The target was the lipoprotein NlpC from Gammaproteobacteria, which belongs to a family of bacterial cell-wall peptidases; the sequence used may be a single domain of it. The binder was a nanobody of 112 residues. Both chains are numbered sequentially from their first residue.

Target sequence: MNVPLSSSPSFTNVYKEWKGTPYKLGGTTQKGIDCSAFVQVGFADVLNMQLPRTTAEQARKGKWVDIKALKKGDLVFFKTGRRLRHVGIYMGNSEFLHASTSQGVMISNLKNPYWQRTYWQARRITP

Starting design: EVQLVESGGGLVQAGGSLRLSCVASGITISTSLMAWYRQPPGNERDWVATIYPKRTKYADSVKGRFTVSRDNAKNTLYLQMNSLEPEDTATYYCWDHFRWIWGQGTLVTVSS

Every structure and every effect on binding described here came from computation, a model's reasonable guess and not a laboratory measurement.

In the starting model, the nanobody sat on a site formed by target helices (Glu17, Trp18, Ala37, Gln40, Val41, Ala44, Asp45) and the loops beside them (Thr28 to Gln30, Asn48 to Pro52). CDR3 held the centre. Binder Phe98 lay against Thr28, Ala37, Gln40 and Val41, His97 against Ala44, and Trp95 and Trp100 against the loop around Gln50. CDR2 faced the acidic side of the site, where Arg55 paired with Glu17 and Asp45, and Lys57 with Asp45. CDR1 reached Thr28, Thr29 and Val41 through Thr31 and Leu33. From the framework, Tyr37 hydrogen-bonded to Gln50 and Trp47 packed on Asn48.

## Step 1: serine 30 to aspartate

Serine 30, in CDR1, had no steady contact with the target. The interface with the serine 30 to aspartate mutation was predicted to be better than that of the starting design, so the mutation was carried forward. Asp30 lightly touched the target's Thr29 and Lys31, and its negative charge probably suits that lysine. Nearby, the Thr31 side chain now bonded to the backbone of Gln30, and Ser32 to that of Thr28, while Trp47 left Asn48.

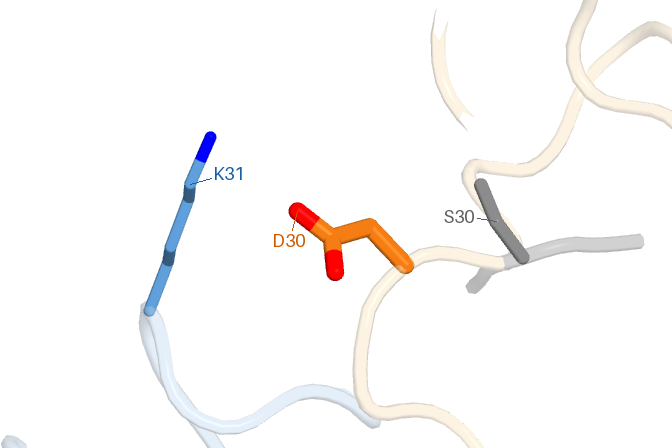
Serine 30 to aspartate near target Lys31, with the old side chain in gray, the new one in orange and the target in blue. Only one of the repeated predictions is pictured each time, with dashes for its possible hydrogen bonds; the discussion ignores those that don't recur across predictions.

## Step 2: aspartate 30 to serine, with tryptophan 100 to aspartate

The first mutation restored the original serine, giving up the light contacts with Thr29 and Lys31. The second replaced a CDR3 tryptophan that packed on the target's Gln50, Leu51 and Pro52. The double mutant was predicted to bind the target far less avidly than the working design, which was kept. Neither new residue could be placed with confidence. Because serine 30 alone had cost much less, the loss of Trp100 probably mattered more: a small charged side chain is a poor substitute for a broad aromatic one.

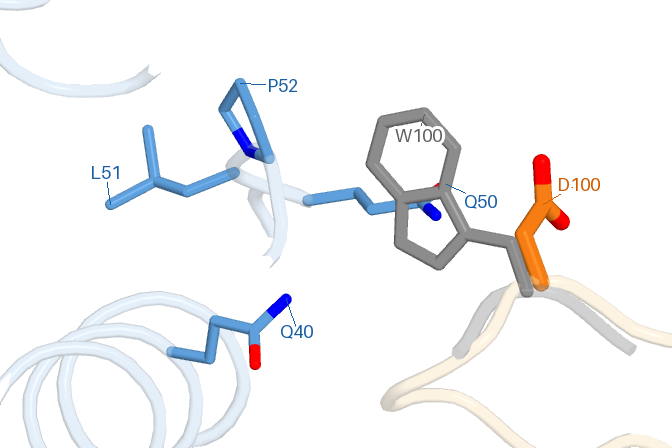
Tryptophan 100 to aspartate, with target residues Gln40, Gln50, Leu51 and Pro52.

## Step 3: histidine 97 to glycine

Histidine 97, in CDR3, packed on the target's Ala44, and its side chain hydrogen-bonded to the backbone of Gln40. What the glycine mutation did, basically, was reduce predicted binding by a wide margin, and the working design stood. The model gave no reliable placement for Gly97. Glycine has no side chain with which to replace either contact, which probably explains much of the loss.

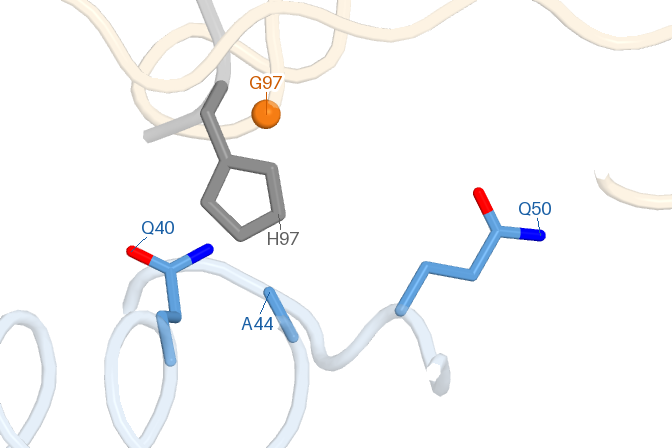
Histidine 97 to glycine, with target residues Gln40, Ala44 and Gln50.

## Step 4: histidine 97 to glutamine

The same histidine, with the same contacts to Gln40 and Ala44, was next exchanged for a side chain that is polar but not aromatic. Predicted affinity for the target decreased greatly relative to the working design, which was retained. Gln97 hydrogen-bonded to the target's Gln50 instead, leaving Gln40 and Ala44. Ser32 also lost its bond to Thr28, and Leu33 its packing on Trp18. Polarity alone apparently did not replace what the histidine ring provided.

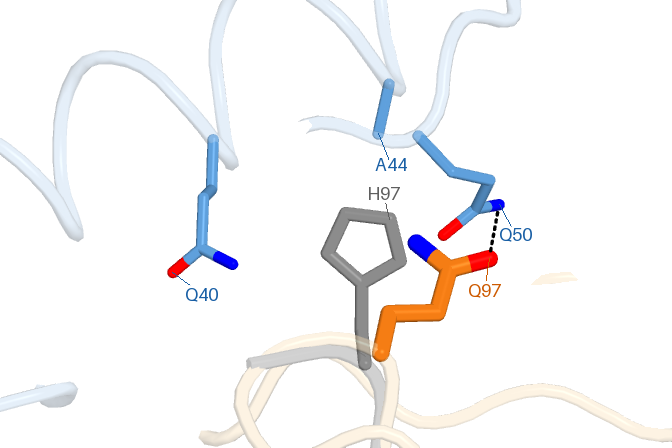
Histidine 97 to glutamine, with target residues Gln40, Ala44 and Gln50.

## Step 5: serine 32 to tyrosine, with tyrosine 52 to aspartate

Serine 32, in CDR1, hydrogen-bonded to the backbone of the target's Thr28. Tyrosine 52, in CDR2, packed on Asp45. Following both mutations, the binder was predicted to bind the target much less tightly, and the working design was unchanged. Neither new side chain had a dependable position. An aspartate facing the target's Asp45 would probably be repelled, but the pair does not show which mutation did the harm.

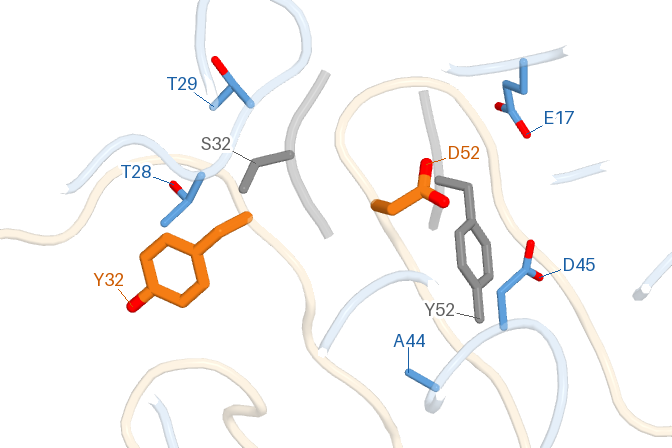
Serine 32 to tyrosine and tyrosine 52 to aspartate, with target residues Glu17, Thr28, Thr29, Ala44 and Asp45.

## Step 6: arginine 55 to isoleucine

Arginine 55, in CDR2, formed salt bridges with the target's Glu17 and Asp45. The interface with isoleucine was predicted to be far worse than that of the working design, which was kept. Ile55 only grazed Asp45, and the whole nanobody shifted on the target. Thr31 and Ser32 lost their bonds to Gln30 and Thr28, although Leu33 gained packing on Ala44. Isoleucine carries no charge, so the likeliest cause is that two acidic target residues lost their partner.

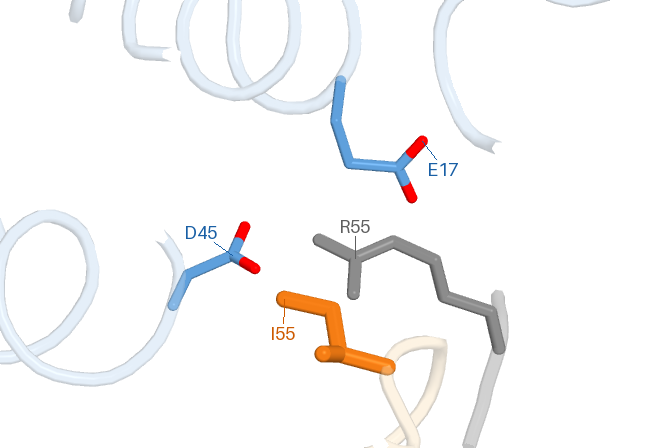
Arginine 55 to isoleucine, with target residues Glu17 and Asp45.

## Step 7: proline 53 to valine, with phenylalanine 98 to tryptophan

Proline 53, in CDR2, packed on the target's Glu17, Trp18 and Gln30. Phenylalanine 98, in CDR3, packed on Thr28, Ala37, Gln40 and Val41, and its backbone bonded to Gln40. The double mutant was predicted to bind far less avidly than the working design, which remained in place. Neither replacement was placed with confidence. Tryptophan may be too large for the space Phe98 filled, but the result cannot be assigned to either mutation.

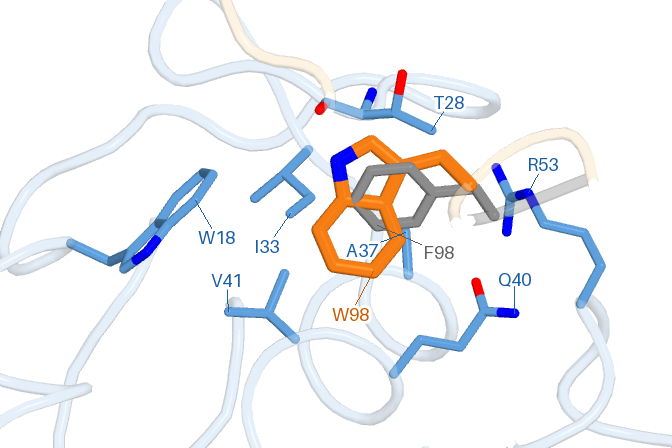
Phenylalanine 98 to tryptophan, laid onto the earlier design's pose, with target residues including Thr28, Ala37, Gln40 and Val41.

## Step 8: leucine 33 to valine

Leucine 33, in CDR1, packed on the target's Trp18 and Val41. What the valine mutation did, basically, was boost predicted binding, and it joined Asp30 in the working design. The contacts do not explain the gain: Val33 touched Trp18, Thr28 and Val41 only lightly. The smaller side chain may simply fit better there.

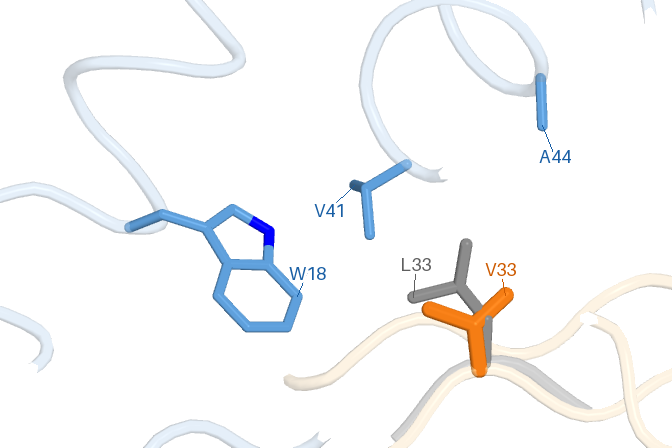
Leucine 33 to valine, with target residues Trp18, Val41 and Ala44.

## Step 9: aspartate 30 to isoleucine, with tyrosine 52 to glutamate

Aspartate 30 still lightly touched the target's Thr29 and Lys31. Tyrosine 52 packed on Val41 and Asp45, and its side chain bonded to the backbone of Asp45. Predicted affinity decreased greatly relative to the working design, which was kept. Neither new residue had a trustworthy position. Isoleucine removed a charge near Lys31, while glutamate put one near Asp45; either could have hurt, and the pair does not separate them.

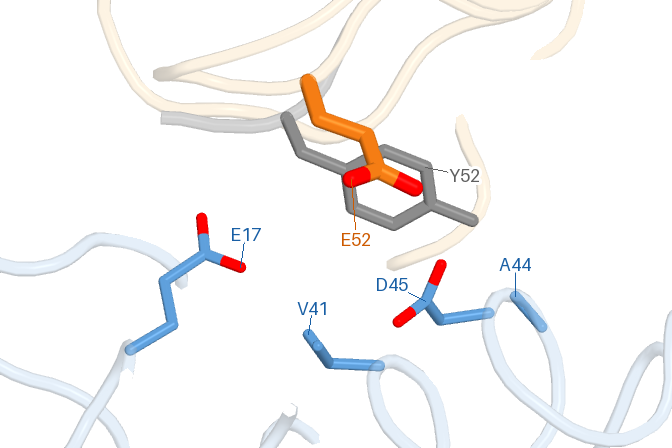
Tyrosine 52 to glutamate, with target residues Glu17, Val41, Ala44 and Asp45.

## Step 10: tyrosine 52 to isoleucine

This mutation changed tyrosine 52 alone, again starting from its packing on the target's Val41 and Asp45 and its bond to the backbone of Asp45. Following it, the binder was predicted to bind the target about as tightly as the working design, which was not replaced. Ile52 still packed on Asp45 but lost Val41 and the hydrogen bond. New contacts from Lys57 to Asn48 and from His97 to Gln50 may have offset this, suggesting that the tyrosine's polar group was not essential.

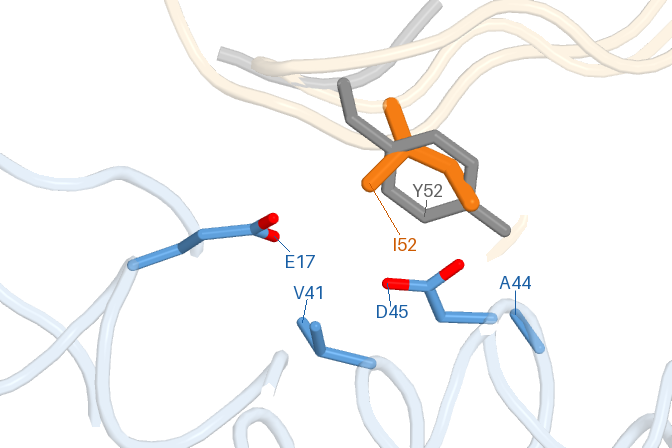
Tyrosine 52 to isoleucine, with target residues Glu17, Val41, Ala44 and Asp45.

## Step 11: lysine 57 to proline, with phenylalanine 98 to leucine

Lysine 57, in CDR2, formed a salt bridge with the target's Asp45 and bonded to its backbone. Phenylalanine 98 kept its packing on Thr28, Ala37, Gln40 and Val41. The interface with both mutations was predicted to be far worse than that of the working design, which stood. No firm position emerged for either new residue. Proline lacks lysine's charge and leucine lacks an aromatic ring, but their shares of the loss are unknown.

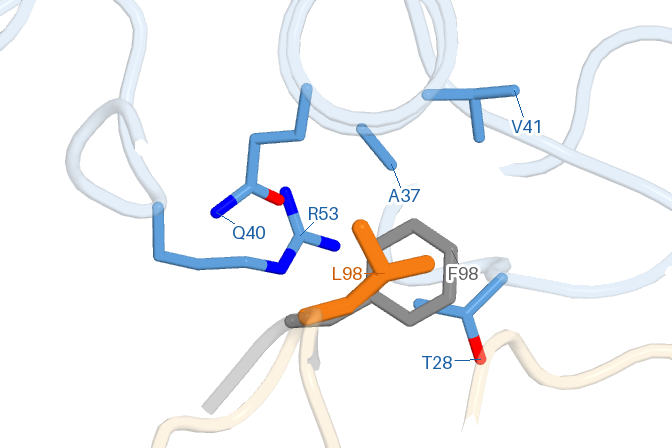
Phenylalanine 98 to leucine, laid onto the earlier design's pose, with target residues including Thr28, Ala37, Gln40 and Val41.

## Step 12: aspartate 30 to glycine

Here aspartate 30, with its slight contacts to the target's Thr29 and Lys31, was changed alone. The glycine mutant was predicted to bind less avidly than the working design, a plain loss but not a large one, and Asp30 was kept. Gly30 made no steady contact. The result fits the idea that a negative charge near Lys31 helps modestly.

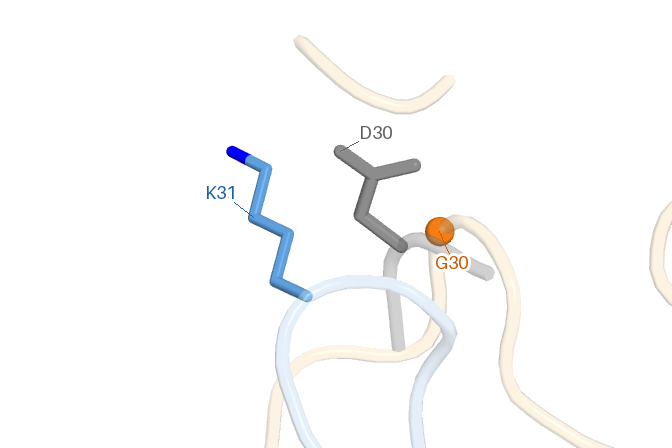
Aspartate 30 to glycine, with target residue Lys31.

## Step 13: phenylalanine 98 to serine

Phenylalanine 98 was now changed by itself, putting at stake its packing on the target's Thr28, Ala37, Gln40 and Val41. What the serine mutation did, basically, was reduce predicted binding severely, so the working design was retained. Ser98 had no reliable placement. A small polar side chain probably cannot fill the space of an aromatic ring beside Ala37 and Val41.

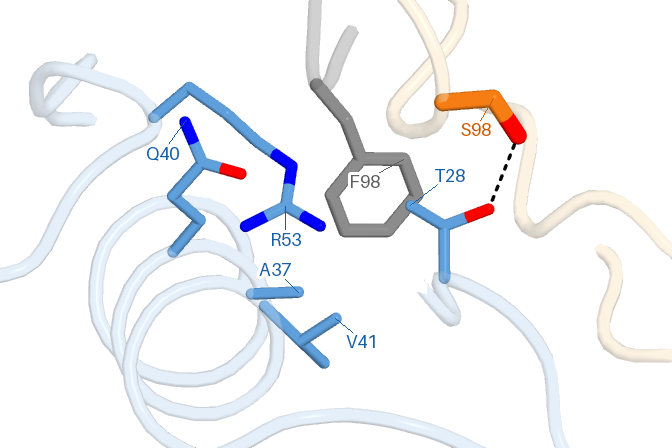
Phenylalanine 98 to serine, with target residues including Thr28, Ala37, Gln40 and Val41.

## Step 14: serine 32 to tryptophan

Serine 32 hydrogen-bonded through its side chain to the backbone of the target's Thr28. With tryptophan in its place, predicted affinity decreased greatly relative to the working design, which did not change. Trp32 could not be positioned confidently. The likely problem is size, since tryptophan is far bulkier than the serine that fitted beside Thr28.

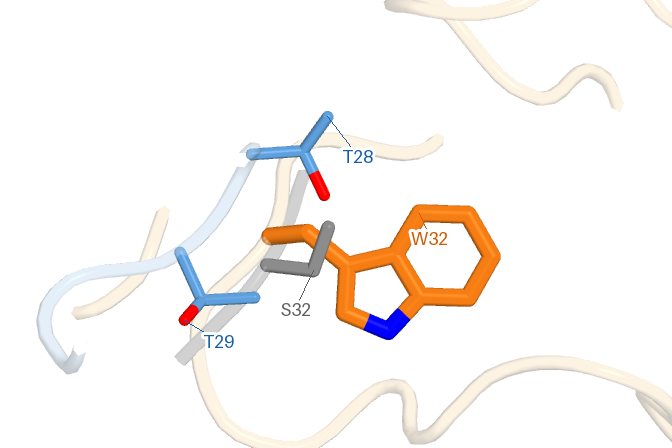
Serine 32 to tryptophan, with target residues Thr28 and Thr29.

## Step 15: tyrosine 52 to phenylalanine, with lysine 54 to tyrosine

Tyrosine 52 packed on the target's Val41 and Asp45 and bonded to the backbone of Asp45. Lysine 54, also in CDR2, reached Glu17 only through a backbone hydrogen bond. Following both mutations, the binder was predicted to bind the target more tightly, and both entered the working design. Phe52 packed on Val41, Ala44 and Asp45. Tyr54 packed on Glu17, Trp18 and Asp45, with hydrogen bonds to the last two. Arg55 gave up Glu17 but kept Asp45. The added aromatic contact at 54 probably helped, though the mutations were not tested apart.

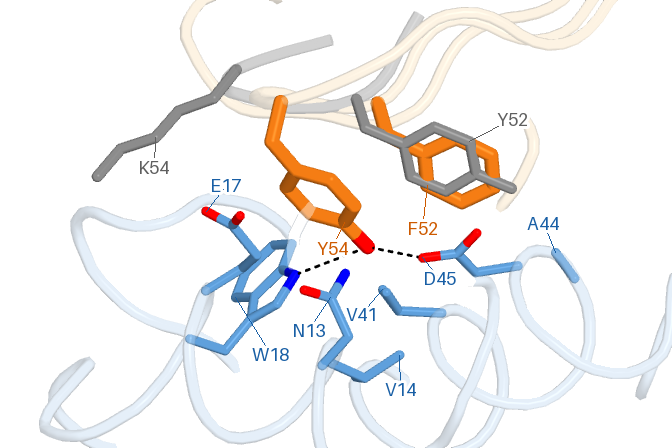
Tyrosine 52 to phenylalanine and lysine 54 to tyrosine, with target residues including Glu17, Trp18, Val41, Ala44 and Asp45.

## Step 16: valine 33 to glycine

By now valine 33 made only a faint contact with the target's Val41. The interface with glycine was nevertheless predicted to be far worse than that of the working design, which was kept. Gly33 had no steady contact, Thr31 lost Gln30, and Pro53 lost Trp18. The missing side chain probably left a gap, though so faint a contact hardly accounts for the size of the loss.

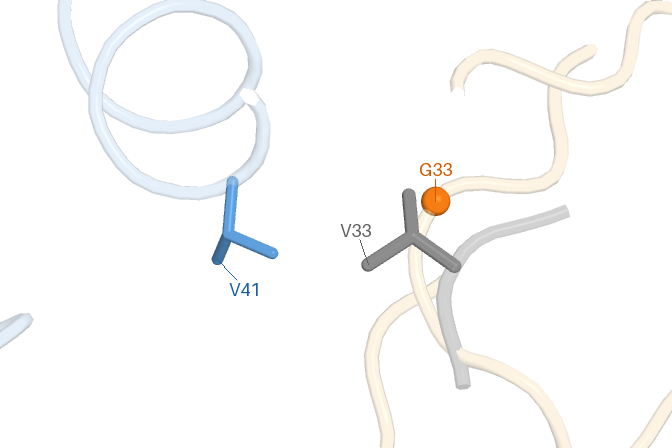
Valine 33 to glycine, with target residue Val41.

## Step 17: proline 53 to phenylalanine

Proline 53 packed on the target's Trp18 and Gln30. The phenylalanine mutant was predicted to bind far less avidly than the working design, which stayed. Phe53 packed on Trp18, Thr28 and Thr29, but the nanobody shifted, and Thr31 and Ser32 lost their bonds to Gln30 and Thr28. The larger ring probably displaced its neighbours in CDR1.

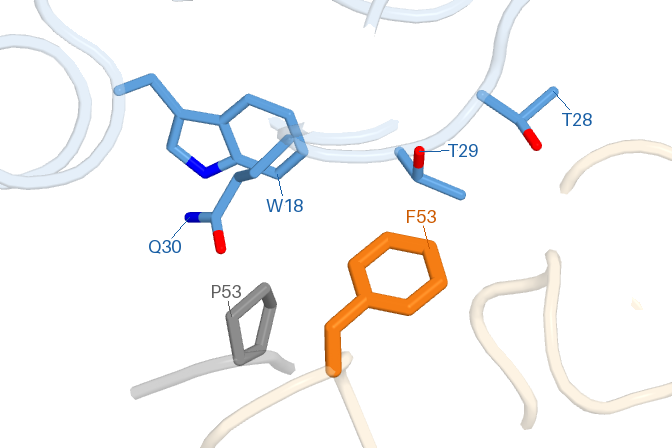
Proline 53 to phenylalanine, with target residues Trp18, Thr28, Thr29 and Gln30.

## Step 18: phenylalanine 98 to glutamine

Phenylalanine 98 still packed on the target's Thr28, Ala37, Gln40 and Val41, with its backbone bonded to Gln40. What the glutamine mutation did, basically, was reduce predicted binding sharply, and the working design was unchanged. Gln98 kept the backbone bond, packed on Thr28 and Gln40, and bonded to the backbone of Ala37. It lost the packing on Ala37 and Val41, where a polar side chain is probably a weaker match than an aromatic one.

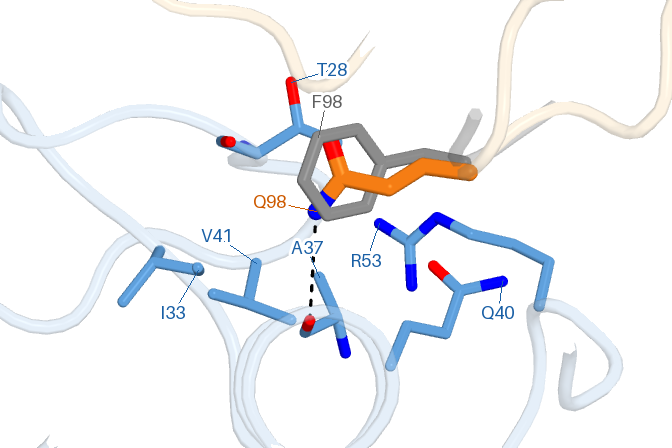
Phenylalanine 98 to glutamine, with target residues including Thr28, Ala37, Gln40 and Val41.

## The final design

The best design was the one reached at step 15, with Asp30, Val33, Phe52 and Tyr54. It was predicted to bind far better than the starting design, and its modelled interface was confident.

Final design: EVQLVESGGGLVQAGGSLRLSCVASGITIDTSVMAWYRQPPGNERDWVATIFPYRTKYADSVKGRFTVSRDNAKNTLYLQMNSLEPEDTATYYCWDHFRWIWGQGTLVTVSS

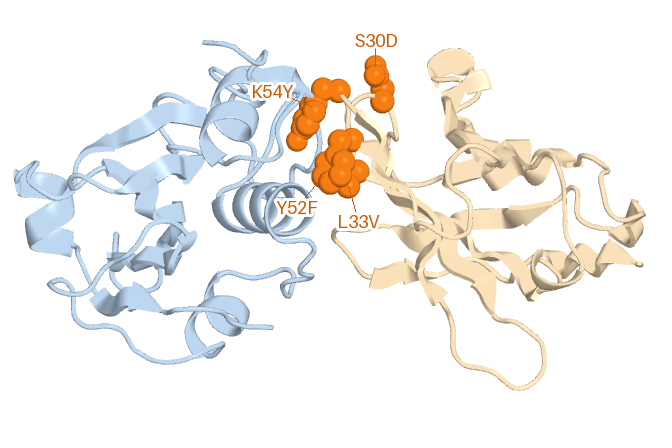
The whole final complex, with the target in pale blue, the binder in pale orange and the side chains that differ from the start as orange spheres.

## What this target wants from a binder

The predictions favor an aromatic anchor in CDR3. Phe98 filled the space beside Ala37 and Val41, and serine and glutamine each failed there alone; tryptophan and leucine also failed, but in company with other mutations. His97 should stay, since neither glycine nor glutamine replaced it. Trp100 suits the loop from Gln50 to Pro52, and aspartate there is best avoided.

In CDR2, the acidic pair Glu17 and Asp45 favors a positive charge at position 55. Lys57 probably helps in the same area, though it was tested only alongside a change at Phe98. Position 52 accepted isoleucine without predicted loss, and phenylalanine as part of a winning pair; acidic residues there failed, always with a second mutation present. Tyrosine at 54 looks useful beside Glu17 and Trp18, with the same caution about its partner. Proline 53 should not give way to a bulky ring.

In CDR1, the predictions favor a negative charge at 30 near Lys31, a small serine at 32 beside Thr28, and a mid-sized valine at 33, where leucine was somewhat worse and glycine much worse.